# Fitting a nanobody to the acidic and aromatic surface of a DUF3368 protein

The surface that the binder covered was a patch of helix and loop on a DUF3368 domain-containing protein from Chloroflexota. It combined three kinds of chemistry: acidic side chains that attract positive charge, a greasy area with an exposed tyrosine, and polar residues at the edge. The binder was a nanobody, a single antibody domain that touches its target mainly through three loops, CDR1, CDR2 and CDR3.

Both the structures and the effect of each sequence change were inferred from a structure prediction model's judgement of the interface; nothing was measured. Residues are numbered sequentially along each chain shown, not by an antibody numbering scheme.

Target sequence: MNAPVFVSNSSPIIGFERLNALDLLQQLTTTLHVPEAVRREVFGARSAPDWIIVRSISQPLSSLSLSPRLGAGEREAIALALELQPRYLLLDDLAARRAAQSLNITVIGTVGLLILARQKELVDALKPYLDSLLALDFRISKTVYQLALRQVGEELN

Starting nanobody: QVQLQESGGGLVQAGGSLRLSCAASGRTFSIAIMGWFRQAPGKEREFVAAVHWVGGRTYNADSVKGRFTISRDNAKNTVSLQMNSLKPEDTAVYYCAASTRHRARPENFVYWGQGTQVTVSS

Predicted complex (target, then binder):
């Protein structure tokens, strides 16, 4: 398959939506696959954009030895990633990321996606997006914040 | 879809000031950048100023730097262009424009208003 596949949990989509940046997420992914639990959590009664594809899970979730502390969206997103073998599973929660990585799924978080957007020159600067996420109470450690800016050449000296 | 409505154009003497306004309606949540372009008769449309939705960073063309200030109204999906120290060369139809892309490049502006005439007399 020439086009990469992306699967997402709720948090990255909500983050980009609150940044008024869903079009940016579309540019990064072209299409985005989500399980029904994620569609319900993010959009509720609203229609999802056409480029976000809702997918059913073929395998029983009970066949996956996933931590009971993971939410339904996270468990279904991991299960969908096992079926679709995406280039990235979009996850922010540390426990969910660890679970996906133990299953050899490549993960990326909201900050990582914004770094990628800057590296692909889809935004003019990374810092305003990180600052806006912090203002929205999205957790970004000082170390992650500084490393992200350094990675795109925007560190403050 | 996004609709843009300009206001505030008119006739003004050289050295004077004018304030343009543009209101966006429709699917405004998809707007990443709003800005202004202008077109004088017989010339190509040219970039004037833009402002980012996220962070509020602004850009001005060199020809208007220091004289024009773009700003946003946080509550109303409105951008304004304060034009000071106007010159006859600023005479043009001014167009409000919007982009869903997060790079401030002229080709990314895909929503356009009808335009408002600004005439600067000697």
């Amino acid at each position: 398959m020439n086009a990469p596949v992306f699967v997402s949990n709720s948090s990255p989509i909500i983050g980009f939506e609150r940044l008024n940046a869903l079009d940016l997420l579309q540019q990064l992914t072209t299409t985005l696959h989500v399980p029904e639990a994620v569609r319900r959590e993010v959009f509720g009664a609203r229609s999802a954009p056409d480029w976000i594809i809702v997918r059913s899970i073929s395998q029983p979730l009970s066949s996956l030895s996933l931590s009971p502390r993971l939410g339904a969206g996270e468990r279904e997103a991991i299960a969908l990633a096992l079926e679709l073998q995406p280039r990235y599973l979009l996850l922010d929660d540390l426990a969910a990321r660890r679970a996906a990585q133990s299953l050899n799924i490549t993960v990326i978080g909201t900050v990582g996606l914004l770094i990628l957007a800057r590296q692909k020159e889809l935004v003019d600067a990374l810092k305003p997006y990180l600052d806006s996420l912090l203002a929205l109470d999205f957790r970004i450690s000082k170390t992650v914040y500084q490393l992200a800016l350094r990675q795109v050449g925007e560190e403050l000296n | 879809q996004v609709q843009l409505q300009e206001s505030g154009g008119g006739l003004v003497q050289a050295g004077g000031s004018l304030r343009l306004s543009c209101a966006a309606s429709g699917r405004t949540f998809s707007i990443a950048i709003m800005g202004w372009f202008r077109q004088a008769p017989g010339k190509e449309r040219e970039f004037v100023a833009a402002v980012h939705w996220v962070g509020g960073r602004t850009y001005n063309a060199d020809s208007v730097k220091g004289r024009f200030t773009i700003s946003r109204d946080n509550a109303k999906n409105t951008v304004s262009l304060q034009m000071n120290s106007l010159k006859p060369e600023d005479t043009a139809v001014y167009y409000c424009a919007a982009s869903t892309r997060h790079r401030a490049r002229p080709e990314n502006f895909v929503y356009w208003g009808q335009g408002t005439q600004v005439t600067v007399s000697s």

In the starting model, CDR1 lay near the target's Asn20, where the binder's Phe29 and Ile31 each made a backbone hydrogen bond. CDR2 placed Val54 on the target's Pro128 and Tyr129, while His52 and Tyr59 hydrogen-bonded to Asp124. CDR3 did the most: Arg101 met Gln27, His102 sat among Ala21, Val123 and Tyr129, and Arg103 formed salt bridges with Glu121 and Asp124. Each variant below was compared with the parent, meaning the best design so far.

## p.Arg101Leu

It is p.Arg101Leu, in CDR3, whose consequences for binding are reported here: binding was predicted to worsen. In the parent, the binder's Arg101 both hydrogen-bonded to and packed against the target's Gln27. For the variant, the model did not settle on a trustworthy arrangement, so no replacement contacts could be read. A likely reason is that leucine's side chain cannot hydrogen-bond to a polar partner such as glutamine. The starting design remained the parent.

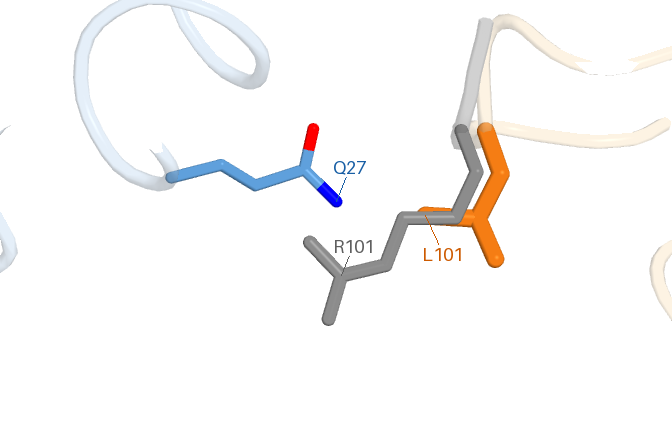
Close-up of p.Arg101Leu beside the target's Gln27, with the old side chain in gray, the new one in orange and the target's residues in blue. The close-ups each come from a single predicted structure, whose polar contacts are dashed; the text goes by what most predictions agree on, which may be fewer bonds.

## p.Arg103Trp

Change: p.Arg103Trp, in CDR3. Effect on the binder's predicted hold on the target: looser. The parent's Arg103 formed salt bridges with the target's Glu121 and Asp124, hydrogen-bonded to the backbone of Glu121 and packed along the loop through Leu122 and Val123. It did so despite lying close to Arg118, which carries the same charge. The tryptophan variant gave no dependable pose. Tryptophan is large and uncharged, so the loss of attraction to two acidic residues probably mattered. The parent was unchanged.

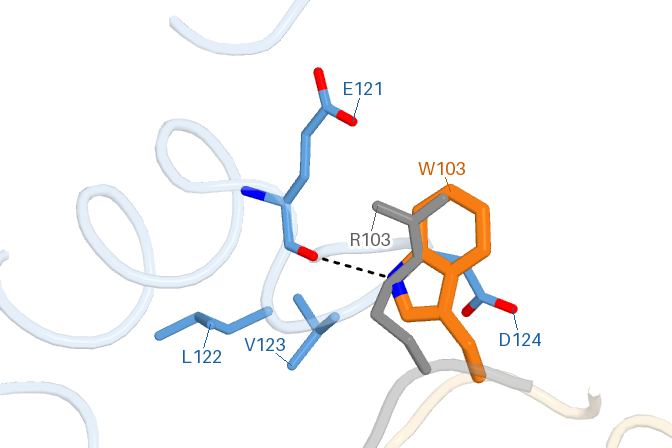
Close-up of p.Arg103Trp with the target's Glu121, Leu122, Val123 and Asp124.

## p.Arg105Tyr

The short version for p.Arg105Tyr, also in CDR3: likely worse binding. Here the contacts offered little help. The parent's Arg105 had no lasting contact with the target, and the variant's pose was too uncertain to show what the tyrosine did. The prediction therefore counted against this substitution without revealing why. The parent stayed as it was.

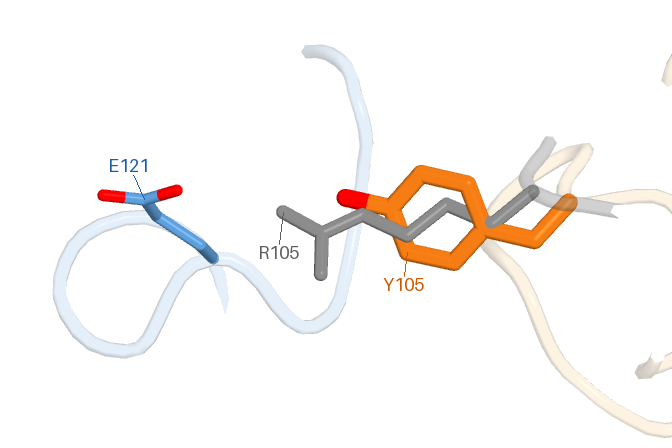
Close-up of p.Arg105Tyr with the target's Glu121.

## p.Phe29Lys with p.Val54Ile

Once p.Phe29Lys in CDR1 and p.Val54Ile in CDR2 were made together, the predicted interaction with the target was strengthened. At position 29, the backbone hydrogen bond to the target's Asn20 disappeared, and the new lysine only grazed that residue. At position 54, isoleucine kept valine's contacts with Pro128 and Tyr129 and added Leu19.

Other contacts were lost: Ile31's backbone hydrogen bond to Asn20, Arg101's hydrogen bond to Gln27 and Arg103's packing on Leu122. Isoleucine's extra bulk plausibly suited the greasy patch, but the two substitutions were not separated, so neither can claim the gain. The double variant became the new parent.

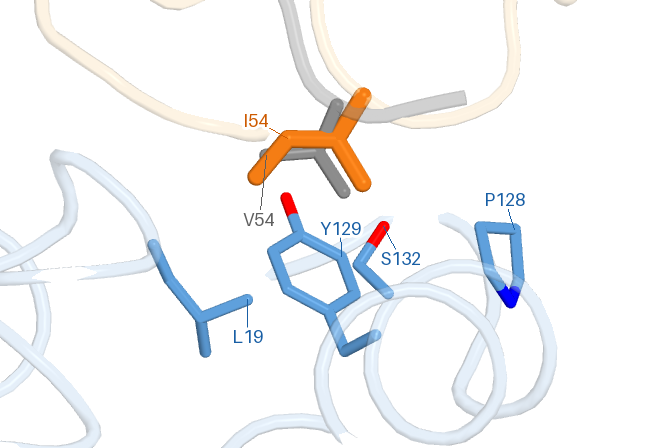
Close-up of p.Val54Ile with the target's Leu19, Pro128, Tyr129 and Ser132.

## p.His102Trp

Owing to p.His102Trp, in CDR3, the modelled complex weakened greatly. In the new parent, His102 packed against the target's Ala21, Leu24, Val123 and Tyr129, and also hydrogen-bonded to Tyr129. With tryptophan there, no reliable pose emerged. Tryptophan is aromatic too, but considerably larger, so it may have been too bulky for a space that histidine filled. The parent kept His102.

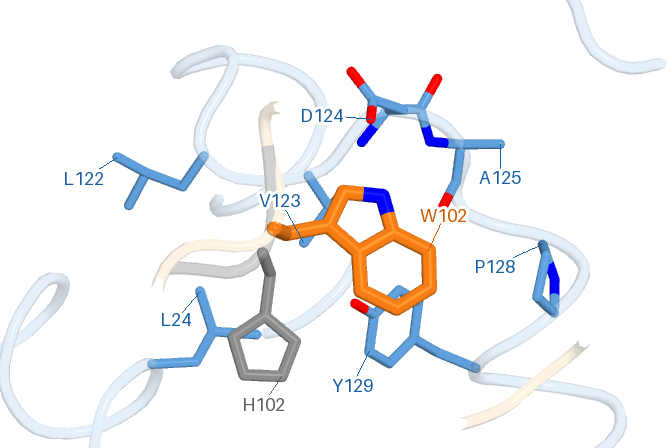
Close-up of p.His102Trp, laid onto the earlier design's pose, with the target's Leu24, Leu122, Val123, Asp124, Ala125, Pro128 and Tyr129.

## p.Ser30Arg

It is p.Ser30Arg, in CDR1, whose consequences for binding are reported here: binding was predicted to improve. The parent's Ser30 was small and uncharged, and made only marginal contact with the target's Asp23. Arginine formed a salt bridge with that same residue. The likely explanation is simple: a long, positively charged side chain could reach and attract an acidic one. This variant was carried forward as the parent.

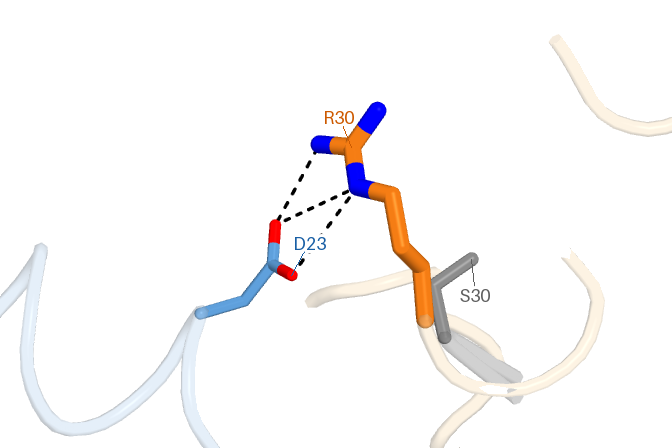
Close-up of p.Ser30Arg with the target's Asp23.

## p.Ile54Leu

Change: p.Ile54Leu, in CDR2. Effect on the binder's predicted hold on the target: much looser. The parent's Ile54 packed on the target's Pro128 and Tyr129. Leucine kept Tyr129, lost Pro128, and touched Leu19 and Ser132 instead. Elsewhere, the binder's His102 lost its packing on Leu24, and Arg103 came close to the like-charged Arg118.

Leucine and isoleucine are equally greasy and contain the same atoms, so the difference probably lay in shape: isoleucine branches nearer the backbone. The parent retained isoleucine.

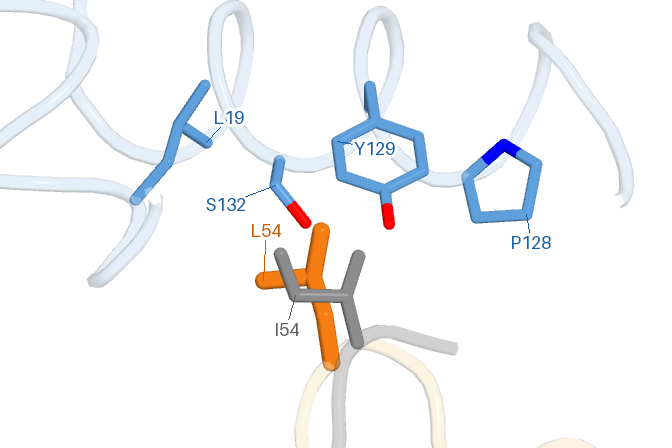
Close-up of p.Ile54Leu with the target's Leu19, Pro128, Tyr129 and Ser132.

## p.His102Leu

The short version for p.His102Leu: likely much worse binding. This CDR3 position again faced the target's Ala21, Leu24, Val123 and Tyr129, with histidine packing on all four and hydrogen-bonding to the tyrosine. The leucine variant had no pose firm enough to interpret. Leucine could in principle supply greasy contact, but its side chain cannot form a hydrogen bond, which may be why it was a poor substitute. The parent did not change.

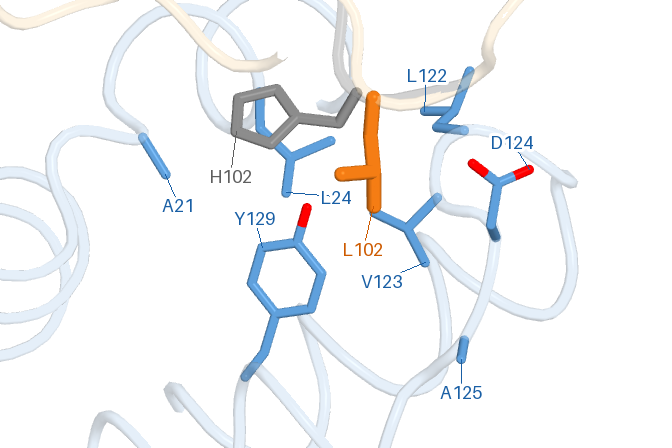
Close-up of p.His102Leu, laid onto the earlier design's pose, with the target's Ala21, Leu24, Leu122, Val123, Asp124, Ala125 and Tyr129.

## p.Arg57Lys

Once p.Arg57Lys was made in CDR2, the predicted interaction with the target was preserved, about as in the parent. Arg57 had only skirted the target's Asp124, and the lysine made no steady contact at all. Little was therefore lost, and the positive charge was kept. With no predicted advantage, the variant was not adopted, and the parent still carried Arg57.

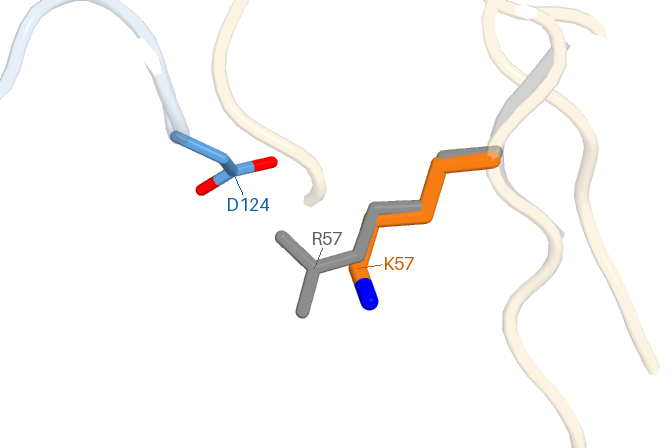
Close-up of p.Arg57Lys with the target's Asp124.

## p.Lys29His

Owing to p.Lys29His, in CDR1, the modelled complex weakened. By this stage the parent's Lys29 packed on the target's Asn20, whereas histidine hardly reached it. Histidine's side chain is shorter than lysine's, which may explain the poorer contact. The comparison favored lysine over histidine here, though it did not show how lysine compared with the original phenylalanine. Lys29 stayed in the parent.

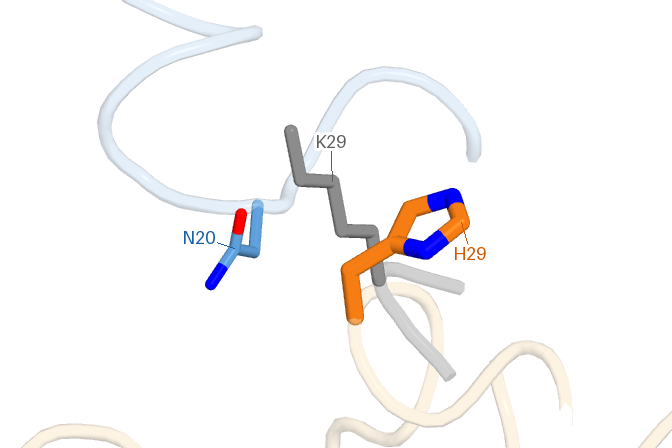
Close-up of p.Lys29His with the target's Asn20.

## p.Arg30Lys

It is p.Arg30Lys, in CDR1, whose consequences for binding are reported here: binding was predicted to worsen. Both side chains are positively charged, yet the salt bridge between the parent's Arg30 and the target's Asp23 vanished, and lysine found no steady partner. The binder's His52 gained packing and a hydrogen bond on Asp124, while His102 lost its packing on Leu24.

Charge alone was evidently not enough in this model; arginine's larger, more extended charged group may have held Asp23 better. The parent kept Arg30.

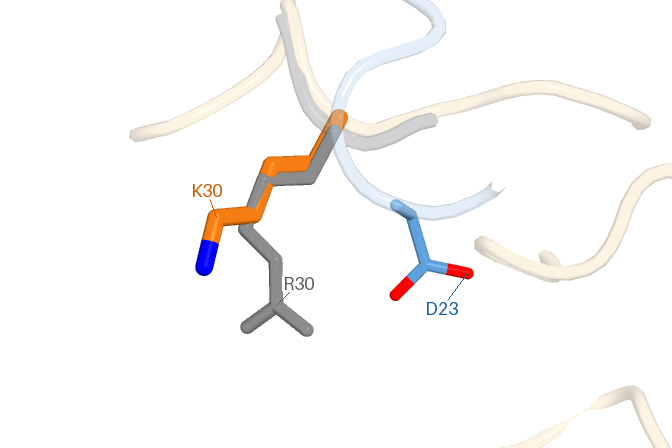
Close-up of p.Arg30Lys with the target's Asp23.

## p.His102Val

Change: p.His102Val, in CDR3. Effect on the binder's predicted hold on the target: much looser. The parent's histidine still packed on the target's Ala21, Leu24, Val123 and Tyr129 and hydrogen-bonded to Tyr129. No convincing pose was obtained for the valine variant. Valine is smaller than histidine and has no polar group in its side chain, so it probably could not replace both roles. The parent was left alone.

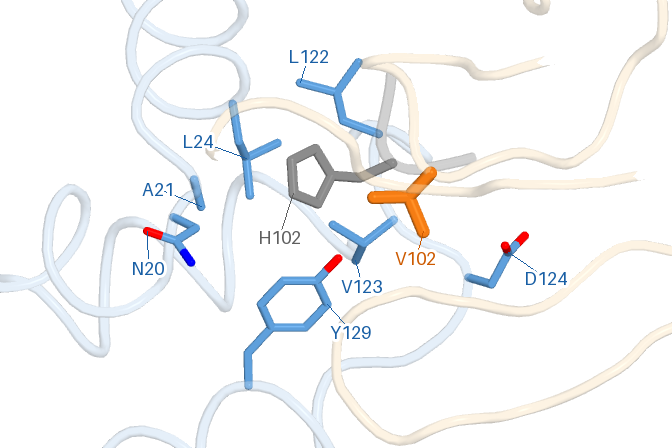
Close-up of p.His102Val, laid onto the earlier design's pose, with the target's Asn20, Ala21, Leu24, Leu122, Val123, Asp124 and Tyr129.

## p.Arg57Tyr

The short version for p.Arg57Tyr, in CDR2: likely much worse binding. On contacts alone this was surprising. Arg57 had only brushed the target's Asp124, while the new tyrosine packed on Pro128 and the binder's His52 gained a hydrogen bond to Asp124. Those gains do not account for the result. One possible factor was the loss of positive charge near an acidic residue, a charge that the tolerated lysine had kept. The parent retained Arg57.

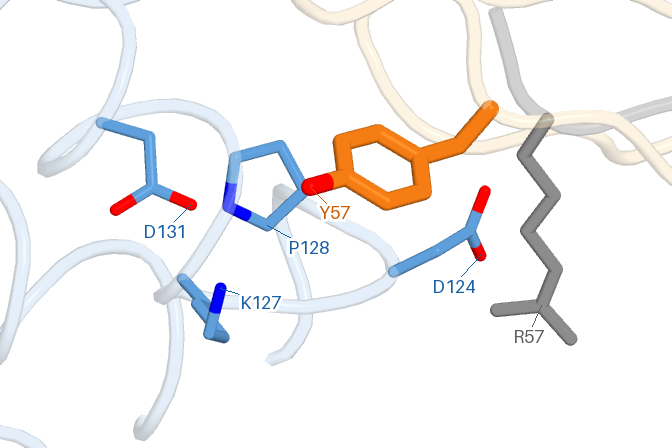
Close-up of p.Arg57Tyr with the target's Asp124, Lys127, Pro128 and Asp131.

## p.Arg103Lys

Once p.Arg103Lys was made in CDR3, the predicted interaction with the target was strengthened. The lysine kept both salt bridges, to the target's Glu121 and Asp124, and packed on Leu122 as well as on those two residues. The side chain's hydrogen bond to the backbone of Glu121 was lost, while a backbone-to-backbone hydrogen bond with Leu122 appeared. The lysine also lay close to the like-charged Arg118.

Keeping the positive charge probably preserved the main attraction; the added contacts with Leu122 may have supplied the improvement. This variant became the parent.

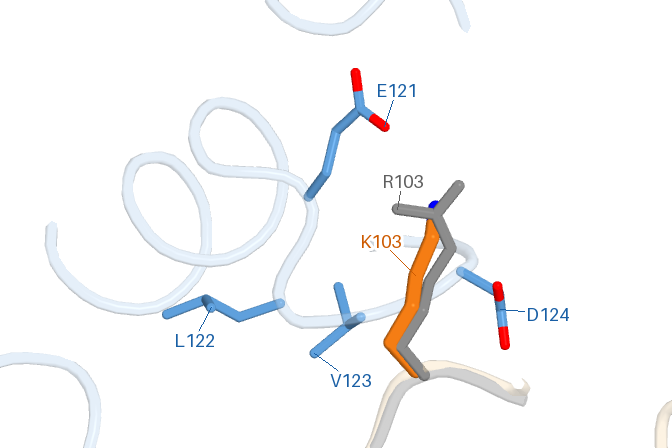
Close-up of p.Arg103Lys with the target's Glu121, Leu122, Val123 and Asp124.

## p.Gly55Lys with p.Arg101Met

Owing to p.Gly55Lys in CDR2 and p.Arg101Met in CDR3, made together, the modelled complex weakened greatly. Gly55 had made slight contact with the target's Pro128, and Arg101 had packed on Gln27. Neither new side chain could be placed with confidence.

One substitution put a long charged chain where there had been none, and the other removed a charge. Either might have done harm, but the pair cannot be disentangled. The parent kept Gly55 and Arg101.

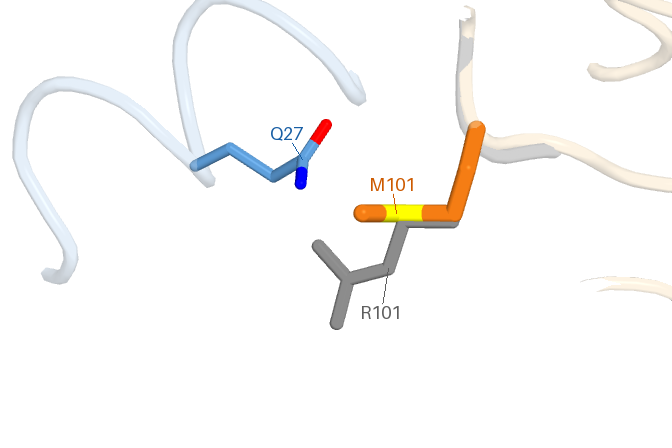
Close-up of p.Arg101Met, laid onto the earlier design's pose, with the target's Gln27.

## p.Ile54Leu, revisited

It is p.Ile54Leu, now beside Lys103, whose consequences for binding are reported here: binding was again predicted to worsen, though less severely than before. This time leucine kept both of isoleucine's contacts, with the target's Pro128 and Tyr129, and even added Ser132. The contact list therefore does not explain the loss. A subtler difference in shape remains plausible, since the two side chains match in size and greasiness. Isoleucine stayed in the parent.

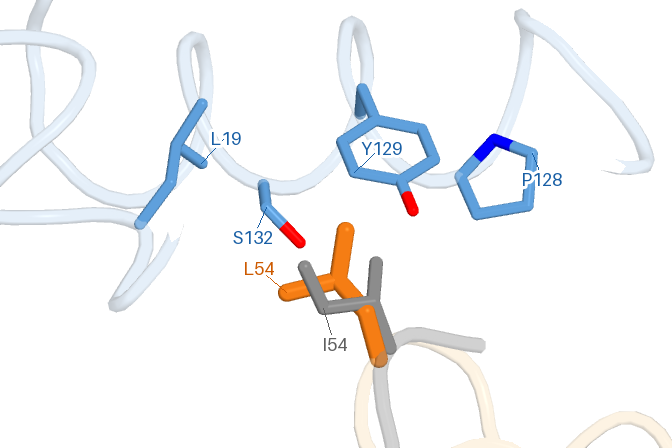
Close-up of p.Ile54Leu with the target's Leu19, Pro128, Tyr129 and Ser132.

## p.His102Arg

Change: p.His102Arg, in CDR3. Effect on the binder's predicted hold on the target: much looser. On paper the arginine looked busy. It hydrogen-bonded to Tyr129 and to the backbone of Asn20, formed a salt bridge with Asp23, and packed on the target's Ala21, Leu24 and Val123.

It no longer packed on Tyr129, however, and the binder's Arg30 lost its own salt bridge with Asp23. Lys103 also lost its backbone hydrogen bond with Leu122. The new charge may simply have taken over a partner already in use while disturbing its neighbors. The parent kept His102.

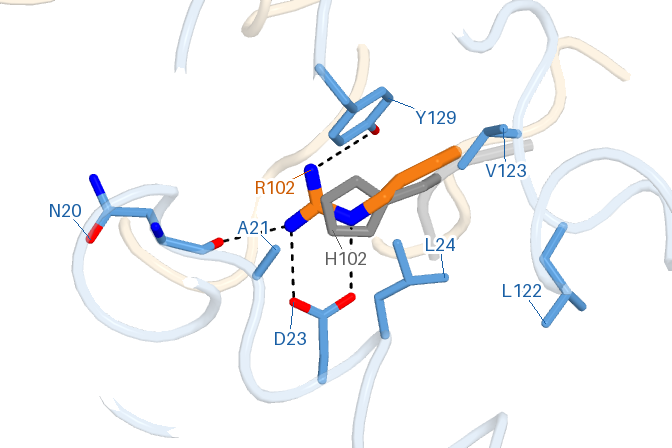
Close-up of p.His102Arg with the target's Asn20, Ala21, Asp23, Leu24, Leu122, Val123 and Tyr129.

## The final design

The best design was the parent that emerged from p.Arg103Lys. It differed from the starting nanobody by p.Phe29Lys, p.Ser30Arg, p.Val54Ile and p.Arg103Lys, and its predicted binding was far better than the start's. The model was confident in this interface, but whether the protein truly binds is unknown.

Final nanobody: QVQLQESGGGLVQAGGSLRLSCAASGRTKRIAIMGWFRQAPGKEREFVAAVHWIGGRTYNADSVKGRFTISRDNAKNTVSLQMNSLKPEDTAVYYCAASTRHKARPENFVYWGQGTQVTVSS

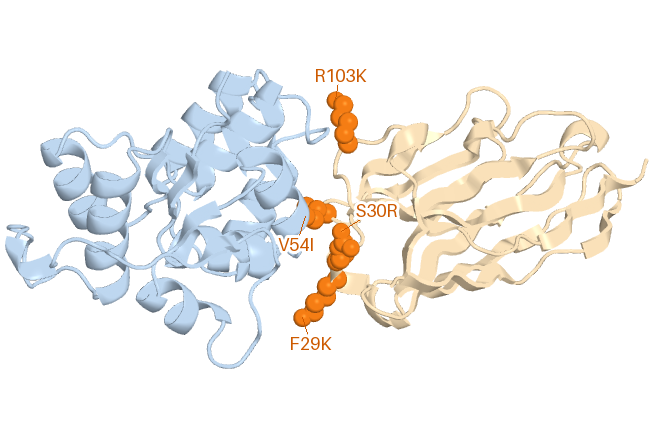
The whole final complex, with the target in pale blue, the binder in pale orange and the side chains that differ from the start as orange spheres.

## What this target wants from a binder

The predictions favor a binder that matches each part of the surface with a different kind of side chain. At the center, position 102 called for histidine, which packed among the target's Ala21, Leu24, Val123 and Tyr129 while hydrogen-bonding to Tyr129. Tryptophan, leucine, valine and arginine were all predicted to be much worse, so neither grease, bulk nor charge alone was an adequate replacement.

The acidic residues favored positive charge, but the best carrier depended on position. Arginine at 30 suited Asp23 better than serine or lysine did. At 103, facing Glu121 and Asp124, lysine was preferred to arginine, and uncharged tryptophan was disfavored. At 57, arginine and lysine were about equal, while tyrosine is best avoided.

Against Pro128 and Tyr129, isoleucine at 54 was twice favored over leucine. Its advantage over valine is less certain, because that change arrived together with lysine at 29. Lysine at 29 was favored over histidine beside Asn20, but its advantage over phenylalanine carries the same doubt.

Arginine at 101, next to Gln27, is worth keeping: leucine was predicted to be worse, and methionine fared badly in a pair that also altered Gly55. Tyrosine at 105 was disfavored for reasons the contacts did not reveal. Tyr59 and Ala104, both hydrogen-bonded to Asp124 in the final model, were never varied, so their importance remains an inference. The broader lesson is that a new contact is worth little if it disrupts those already in place.